The surface this binder covers is made mostly of loops, with a few strand residues among them, and it mixes charged side chains with tyrosines, prolines and exposed backbone. It belongs to a bacterial DUF523 domain-containing protein, and the binder is a helical minibinder of 73 residues.

Target sequence: MDKILVSACLMGHCVRYDGGHQKLLSQTIDLWQKQQRLVVLCPEVAGGLLTPRPPAEIQSATGQVMDIEGNDVSDAFNRGAQMALSICQQHQIRYALLKESSPSCGGKFIYNGEFSGSKIPGSGITAKLLKQHGVRVYGEQDLNDLIKMVNQN

Starting binder sequence: SREEFNSLLRKIKRDIGHIAKFSAKYIDTLRKIEEQGGTKALLDEAAKLEEQLEDLHKYKNWLVQKAIRVAQQ

Predicted complex (target, then binder):
């Protein structure tokens, strides 16, 4: 029975940069939680960042992760991504449900690095590493596709 | 420094401009929902704009707090 990696904020953990969460309301997620199929992680907190913390975006030109105060937080993001990958390898995880547009977890979109509110196609640091290692990454907007894929396998 | 403070003020002004831009888009999306009903596409767009606006307001708060700290030095 496949386990699924899930961003902690989607499970109601108050780990977003602002101290909030983005808990999903889904009967299927509740079922998977009862089945002990969910492995929950916030890669940014796992990599050593505090809650709350300054917002961060990936810089398009360099690939560095910079917070809004000008600090380079790339090392923390990379540590969190490696921890997420290790967990996926340990549990043979093939699927991840990650917070879309997060600089760590976004699968399809990230903010453009200018703190402008504008999103561009791209992947967060964790999402990119997991995809490179064969983990299928789904955002909250693609939950139904994830459910279909998991139920087929 | 004065230069650091002025740089933060410019970033705050930019952020307020972005808030205005996305607020106008959000109002327009809400008007479409009122006129056409809440299709999945329109509701998804509204949720996206709400998230973008929430982040822009939080960016402004972080920049303002930093500008206050710099001004007190």
């Amino acid at each position: 029975m496949d386990k699924i990696l899930v961003s902690a904020c989607l499970m109601g953990h108050c780990v977003r940069y602002d101290g909030g969460h983005q808990k999903l309301l889904s009967q299927t997620i509740d079922l998977w939680q009862k089945q002990q199929r969910l492995v929950v992680l916030c890669p940014e907190v796992a990599g050593g960042l505090l809650t709350p913390r300054p917002p961060a975006e990936i810089q398009s030109a360099t690939g560095q992760v910079m917070d809004i105060e000008g600090n380079d937080v790339s090392d923390a993001f990379n540590r969190g991504a490696q921890m997420a990958l290790s967990i996926c390898q340990q549990h043979q995880i093939r699927y991840a449900l990650l917070k879309e547009s997060s600089p760590s977890c976004g699968g399809k979109f990230i903010y453009n690095g200018e703190f402008s509110g504008s999103k561009i196609p791209g992947s967060g640091i964790t999402a990119k590493l997991l995809k490179q290692h064969g983990v299928r990454v789904y955002g909250e907007q693609d939950l139904n596709d994830l459910i279909k894929m998991v139920n087929q396998n | 420094s004065r230069e650091e403070f002025n740089s933060l003020l410019r970033k705050i002004k930019r952020d307020i401009g972005h808030i205005a831009k996305f607020s106008a888009k959000y109002i327009d999306t809400l008007r479409k929902i009122e006129e056409q009903g809440g299709t999945k596409a329109l509701l998804d767009e509204a949720a996206k704009l709400e998230e973008q606006l929430e982040d822009l307001h939080k960016y402004k708060n972080w920049l303002v707090q930093k500008a206050i700290r710099v001004a007190q030095q």

All structures and binding effects here are computed rather than measured, so they may be mistaken. Each step makes one or two mutations in the binder and is compared with the parent sequence, meaning the best design up to that point.

Q: What happens on changing glutamine 36 to glutamate and lysine 58 to asparagine?

A: Computed binding goes down sharply, and the starting design remains the parent sequence. Lys58, on the binder's second helix, lies against target Tyr17 and forms a salt bridge with target Asp18, while Gln36, on the first helix, has no steady contact. The variant cannot be placed reliably on the target. The lost charge pair is the likelier cause, though neither mutation is tested alone.

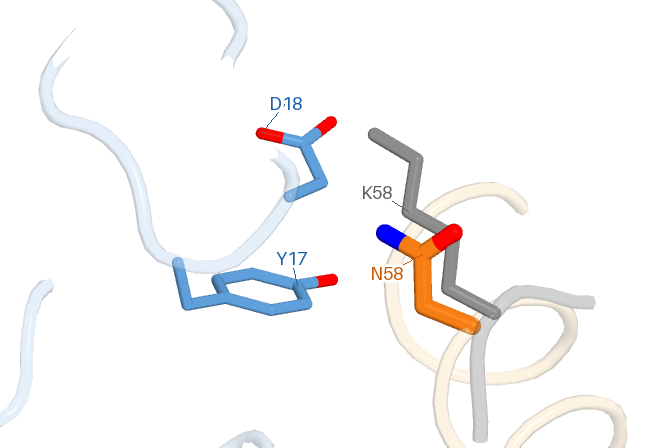
Lysine 58 to asparagine, overlaid on the parent's pose near target Tyr17 and Asp18, with the old side chain gray, the new one orange and target residues blue. Only one of the repeated predictions is pictured each time, with dashes for its possible hydrogen bonds; a bond that most other predictions lack is treated as absent in the text.

Q: How does the binder fare with aspartate 55 to tyrosine and lysine 58 to aspartate?

A: The pair is predicted to be tolerated, with no clear gain, so it is not kept. Binder Asp55 has a salt bridge to target Arg16 and hydrogen bonds to target Tyr17 and Tyr111; its replacement rests against both tyrosines instead. Binder Asp58 hydrogen-bonds to Tyr17 but sits near the like charge of target Asp18, and binder Trp62 leaves target Ile68. The new aromatic packing may offset the lost salt bridges.

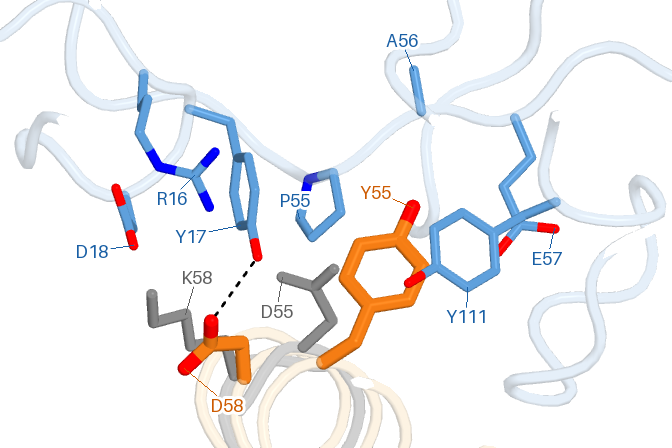
Aspartate 55 to tyrosine and lysine 58 to aspartate, with target Arg16, Tyr17, Asp18 and Tyr111.

Q: What about glutamine 52 to tryptophan together with tyrosine 59 to tryptophan?

A: Predicted affinity is far lower, and both are dropped. Binder Gln52 hydrogen-bonds to the backbone of target Gly117. Binder Tyr59 fits against target Pro55, Ile68 and Phe115 and hydrogen-bonds to target Glu57. No dependable complex emerges with the tryptophans, perhaps because their rings are too bulky for one or both sites.

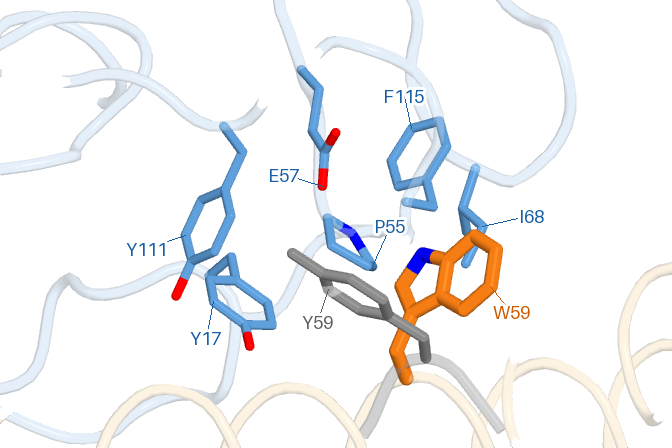
Tyrosine 59 to tryptophan, overlaid on the parent's pose among target Pro55, Glu57, Ile68 and Phe115.

Q: What follows from arginine 14 to histidine and lysine 58 to glutamate?

A: This combination is predicted to be very damaging and is set aside. Binder Arg14 only grazes target Glu114, whereas position 58 now carries the same charge as its former partner, target Asp18. Repulsion is plausible, but the variant's placement is uncertain, and aspartate is tolerated here alongside binder Tyr55, so context seems to matter.

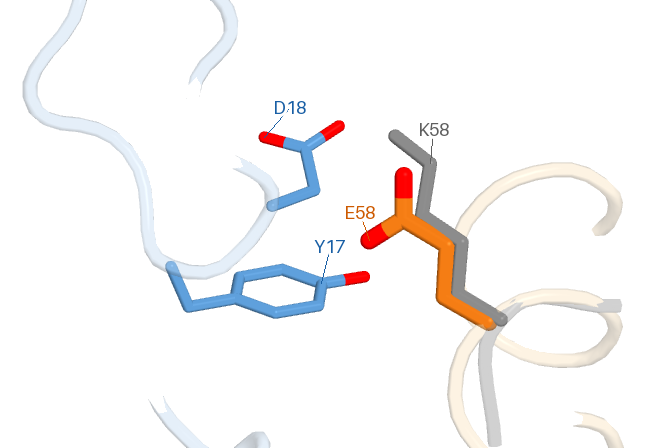
Lysine 58 to glutamate, overlaid on the parent's pose beside target Tyr17 and Asp18.

Q: What does arginine 69 to glutamate do by itself?

A: It is predicted to impair binding severely, so arginine stays. Binder Arg69, near the end of the second helix, only brushes the target's Glu69, and the variant has no well-defined bound position. So slight a contact hardly explains the loss, although placing one acid near another may contribute.

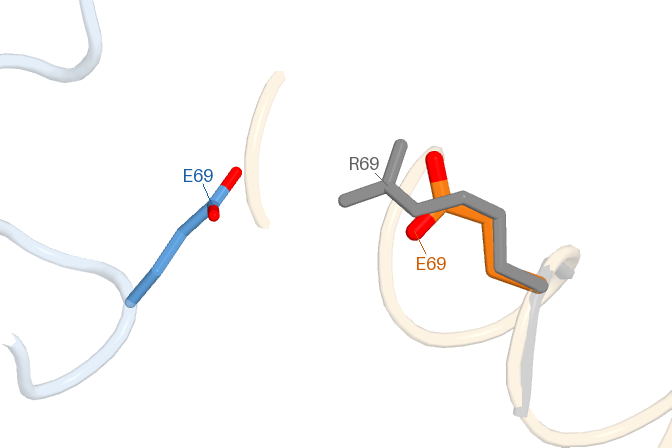
Binder arginine 69 to glutamate, overlaid on the parent's pose near the target's Glu69.

Q: How does glutamine 52 to tyrosine turn out?

A: Predicted binding is greatly reduced, and the mutation is discarded. The glutamine amide reaches the backbone of target Gly117, while the tyrosine variant yields no trustworthy arrangement. A rigid ring probably cannot make that hydrogen bond from the same position.

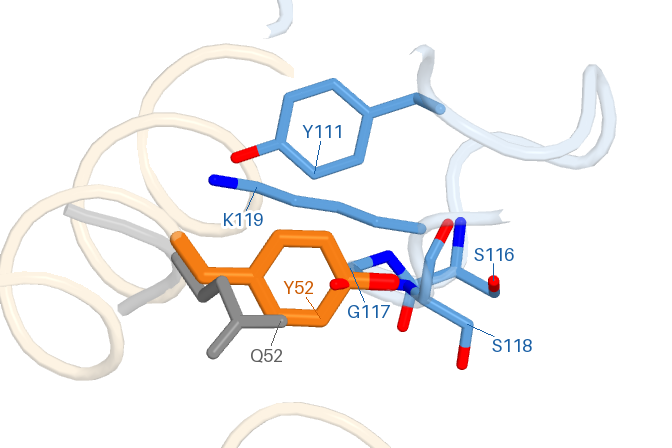
Glutamine 52 to tyrosine, overlaid on the parent's pose near target Tyr111, Gly117 and Lys119.

Q: What is the effect of leucine 56 to methionine?

A: Computed binding goes down steeply, so leucine is retained. Binder Leu56 sits against target Ser116 and Gly117, and with methionine the binding geometry becomes uncertain. Both side chains are hydrophobic, which suggests that leucine's compact, branched shape is what suits this loop.

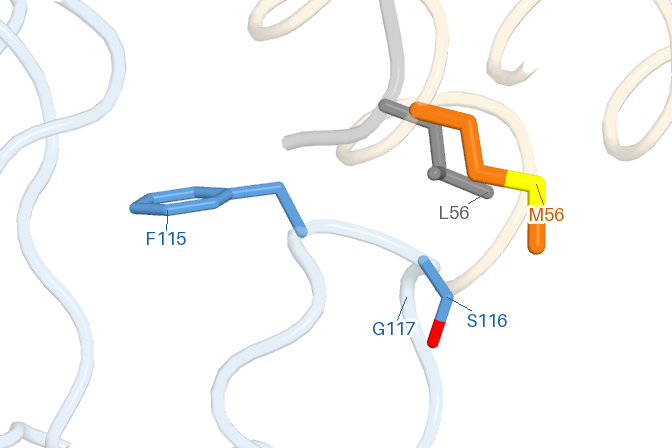
Leucine 56 to methionine, with target Phe115, Ser116 and Gly117.

Q: And what is the effect of tyrosine 59 to methionine?

A: Predicted binding is improved, and this variant becomes the parent sequence. Binder Met59 keeps the packing against target Pro55, Ile68 and Phe115 but gives up the hydrogen bond to target Glu57, while binder Trp62 loses contact with Ile68. These contacts do not explain the gain, though a flexible side chain may settle more easily into this hydrophobic patch.

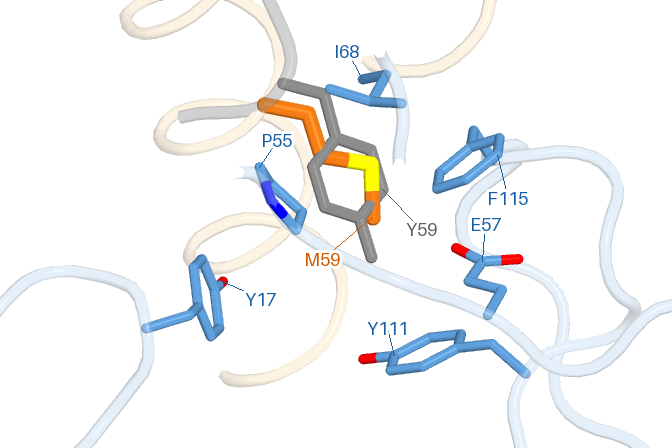
Tyrosine 59 to methionine, with target Pro55, Glu57, Ile68 and Phe115.

Q: With Met59 in place, what comes of leucine 56 to tyrosine?

A: Predicted affinity is much lower, and the parent sequence stands. Leucine's fit against target Ser116 and Gly117 gives way to a complex that cannot be modelled with confidence. Taken with the methionine result at position 56, this points to a site with little room for longer side chains.

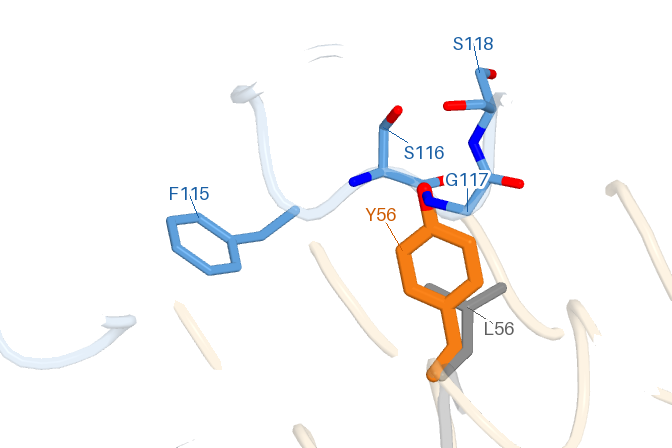
Leucine 56 to tyrosine, overlaid on the parent's pose along target Phe115 through Ser118.

Q: Where do lysine 48 to serine and leucine 63 to histidine lead?

A: Computed binding goes up strongly, and both mutations enter the parent sequence. Binder Lys48 has no steady partner, but Ser48 hydrogen-bonds to target Lys119. Binder His63 touches target Ile68, as leucine does. Removing a positive charge near Lys119 may help, though this step cannot divide the credit.

Elsewhere, binder Phe22 gains contact with target Ser118, binder Gln52 with target Tyr111, and binder Lys40 with the backbone of target Gln141. Binder Lys58 is no longer near the like charge of target Arg16, while binder Leu56 and Met59 lose target Ser116 and Pro55, respectively.

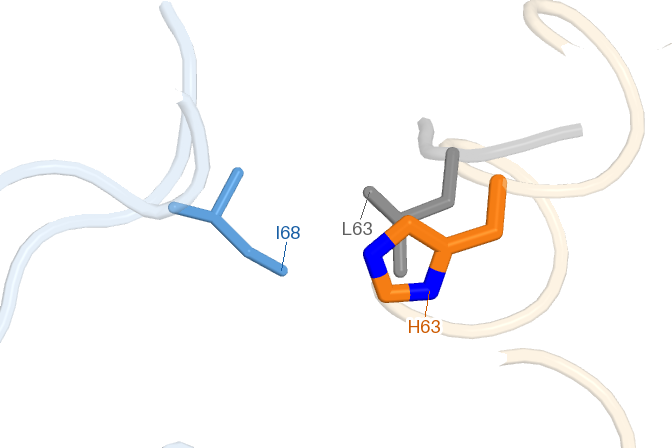
Leucine 63 to histidine, with target Ile68.

Q: What happens with phenylalanine 22 to methionine and methionine 59 to serine?

A: Together they are predicted to be highly damaging, and neither is kept. Binder Phe22 covers target Gly117 and Ser118, and binder Met59 meets target Ile68 and Phe115. The variant finds no convincing placement. Serine is probably too small and polar for that patch, and losing the flat ring may add to the cost.

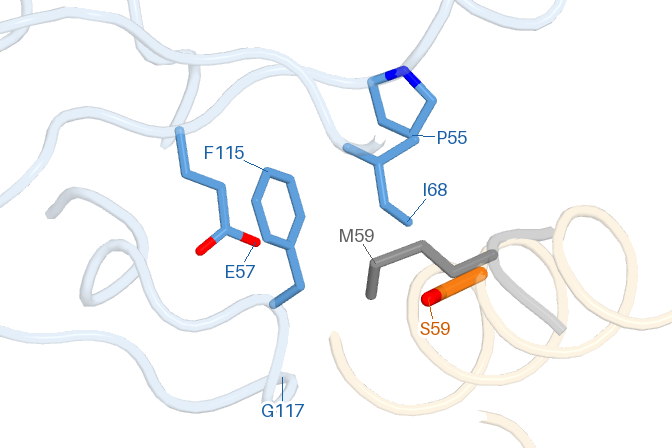
Methionine 59 to serine, with target Pro55, Ile68 and Phe115.

Q: How do lysine 21 to leucine and glutamate 51 to valine affect the design?

A: They are predicted to impair binding greatly and are left behind. Binder Lys21 hardly reaches target Ser118, but binder Glu51 forms salt bridges with target Lys99 and Lys119, despite the nearby target Glu140. The new contacts are uncertain, yet valine cannot pair with either lysine, making it the stronger suspect.

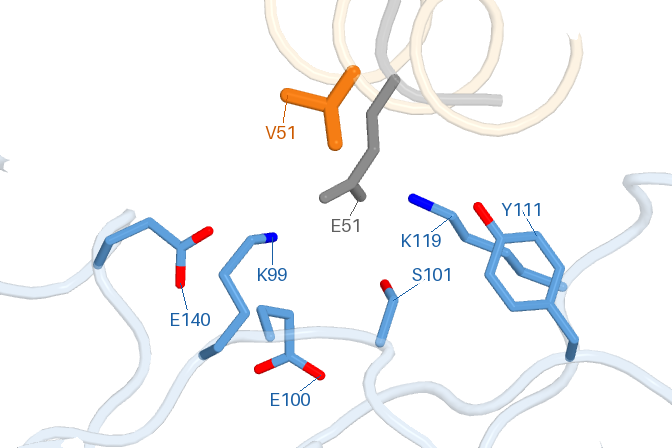
Glutamate 51 to valine, with target Lys99, Lys119 and Glu140.

Q: Does lysine 40 to asparagine make a difference?

A: Predicted binding is reduced, so lysine stays. Binder Lys40 hydrogen-bonds to the backbone of target Gln141, whereas asparagine makes no lasting contact, presumably because it is too short. Binder Leu56 regains target Ser116, but that apparently does not compensate.

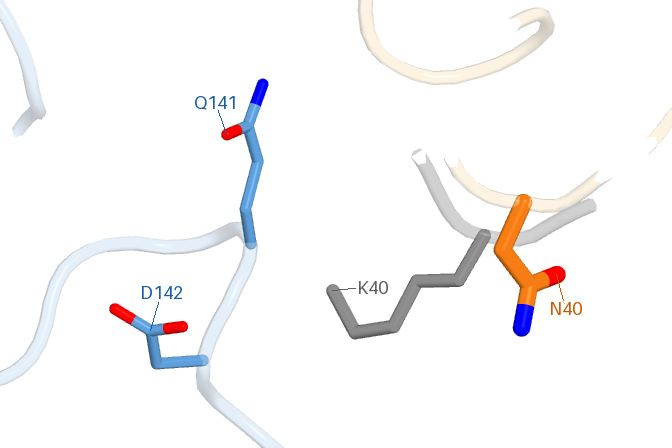
Lysine 40 to asparagine, with target Gln141 and Asp142.

Q: What about arginine 14 to tryptophan with lysine 58 to glutamine?

A: Computed binding goes down a long way, and the pair is rejected. Binder Arg14 has no steady contact in this parent sequence, while binder Lys58 still lies against target Tyr17 and pairs with target Asp18. The variant's position on the target is unresolved. Neutral glutamine cannot keep the salt bridge, though the bulky tryptophan could also interfere.

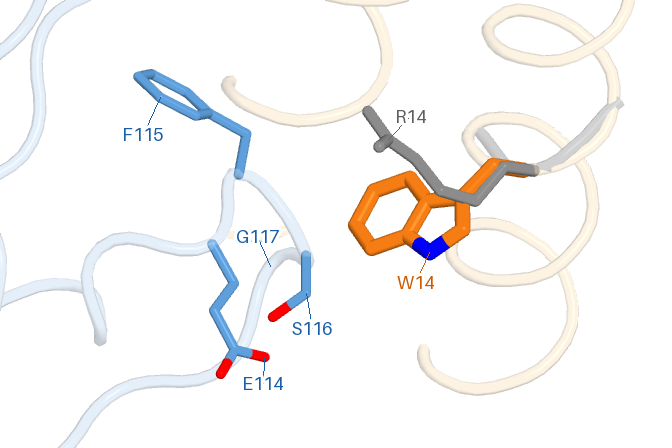
Arginine 14 to tryptophan, overlaid on the parent's pose near target Glu114 through Gly117.

Q: What results from phenylalanine 22 to glutamine and serine 48 to arginine?

A: Predicted affinity is far lower, leaving the parent sequence as it is. The binder gives up the ring over target Gly117 and Ser118 and the hydroxyl that bonds to target Lys119, and no reliable complex is found. Arginine brings positive charge back near Lys119, which may be part of the penalty.

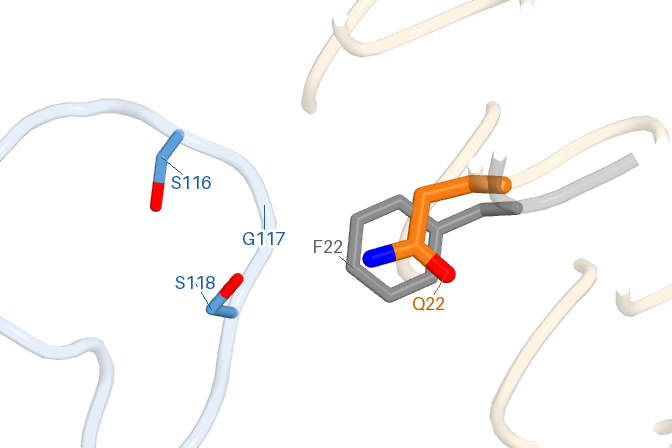
Phenylalanine 22 to glutamine, with target Ser116, Gly117 and Ser118.

Q: How does the binder respond to arginine 14 to proline and histidine 18 to methionine?

A: Predicted binding is sharply reduced, and neither mutation is carried forward. Binder position 14 has no steady contact either way, and Met18 rests on target Ser116 as His18 does. Binder Phe22 and Asp55 lose packing against target Ser118 and Tyr17, respectively, while binder Trp62 gains target Pro55. Proline lacks the backbone hydrogen a helix needs, so it may distort the first helix.

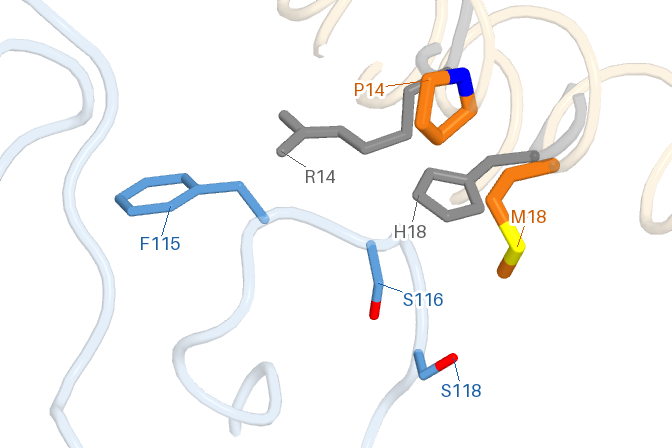
Histidine 18 to methionine and arginine 14 to proline, with target Phe115, Ser116 and Ser118.

Q: What do histidine 18 to asparagine and serine 48 to alanine bring?

A: This step is predicted to be very damaging and is not adopted. Binder Asn18 still meets target Ser116, but binder Ala48 only skims target Lys119, having no hydroxyl to bond with it. Binder Lys66 also loses its salt bridge to target Glu69. Serine may therefore offer more than small size, although the loss of histidine could matter too.

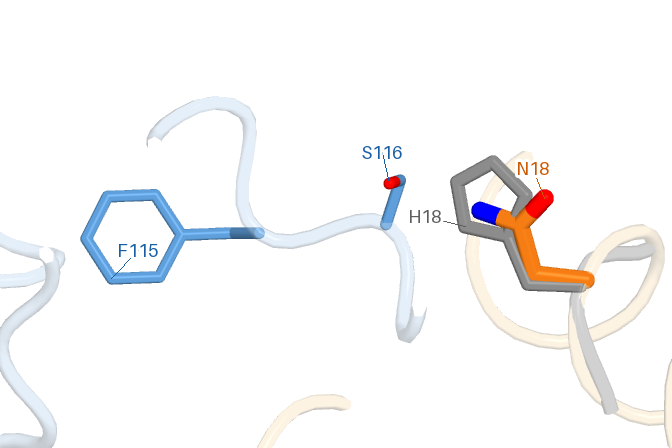
Histidine 18 to asparagine, with target Phe115 and Ser116.

Q: What happens when glutamine 52 to tryptophan accompanies histidine 63 to leucine?

A: Computed binding goes down heavily, so both are dropped. Binder Gln52 now nestles against target Tyr111 and Lys119 while bonding to the Gly117 backbone, and binder His63 touches target Ile68. The variant has no credible bound arrangement. Leucine reaches Ile68 in earlier designs, whereas every ring tried at position 52 comes with a large predicted loss, so tryptophan is the likelier cause.

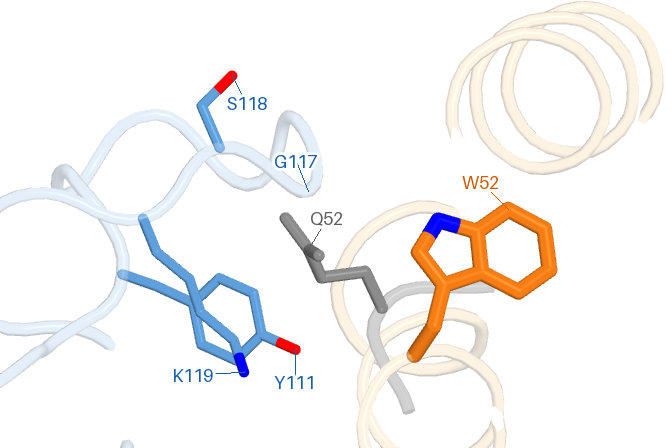
Glutamine 52 to tryptophan, overlaid on the parent's pose near target Tyr111, Gly117 and Lys119.

Q: What comes of methionine 59 to tyrosine and lysine 66 to alanine?

A: The pair is predicted to be advantageous and joins the parent sequence. Binder Tyr59 keeps target Ile68 and Phe115, recovers target Pro55 and restores the hydrogen bond to target Glu57. Binder Ala66 gives up the salt bridge to target Glu69. Meanwhile, binder Leu56 regains target Ser116, and binder Asp55 loses its bridge to target Arg16. Since methionine is favored earlier, either the preference at position 59 depends on its neighbors, such as binder His63, or alanine supplies the gain.

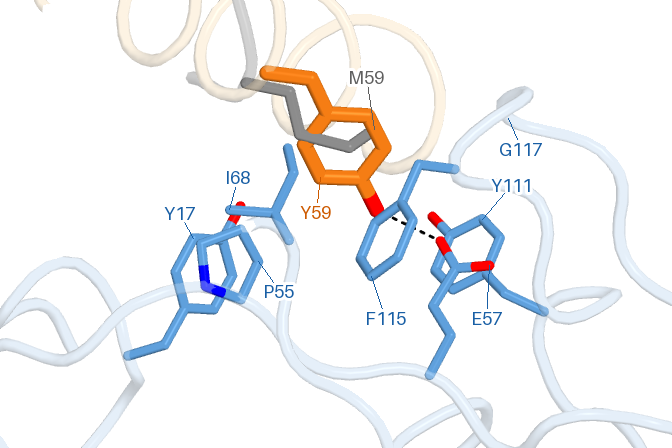
Methionine 59 to tyrosine, with target Pro55, Glu57, Ile68 and Phe115.

That variant is the best of the series, with predicted affinity far higher than the starting design's. It carries lysine 48 to serine, leucine 63 to histidine and lysine 66 to alanine, with position 59 back at tyrosine.

Final binder sequence: SREEFNSLLRKIKRDIGHIAKFSAKYIDTLRKIEEQGGTKALLDEAASLEEQLEDLHKYKNWHVQAAIRVAQQ

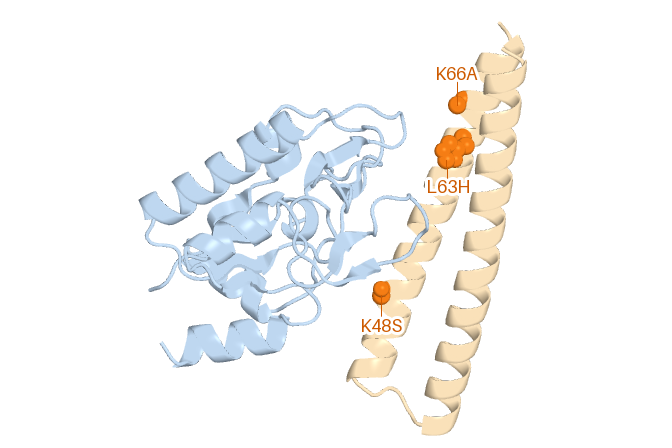
The whole final complex, with the target pale blue, the binder pale orange and side chains that differ from the start as orange spheres.

The predictions favor a binder whose second helix carries most of the interface and matches the target's polar groups. Binder Lys40 reaches target Gln141 and Asp142, a small hydroxyl at position 48 bonds to target Lys119, and an acid at 51 pairs with target Arg16, Lys99 and Lys119. Binder Asp55 bonds to target Tyr17 and Tyr111, and binder Lys58 pairs with target Asp18, although tyrosine at 55 with aspartate at 58 is a tolerated alternative.

Along the target loop from Ser116 to Ser118, shape appears to count most. The favored binder residues are glutamine at 52 and leucine at 56, joined by His18 and Phe22 from the first helix. The hydrophobic patch around target Ile68 suits tyrosine or methionine at binder position 59, depending on context, with Trp62 and His63 alongside.

The predictions argue against rings at binder position 52, methionine or tyrosine at 56, asparagine at 40 and glutamate at 69. With less certainty, because the mutations come in pairs, they also disfavor positive charge at 48, loss of the acid at 51, serine or tryptophan at 59, and proline within the first helix.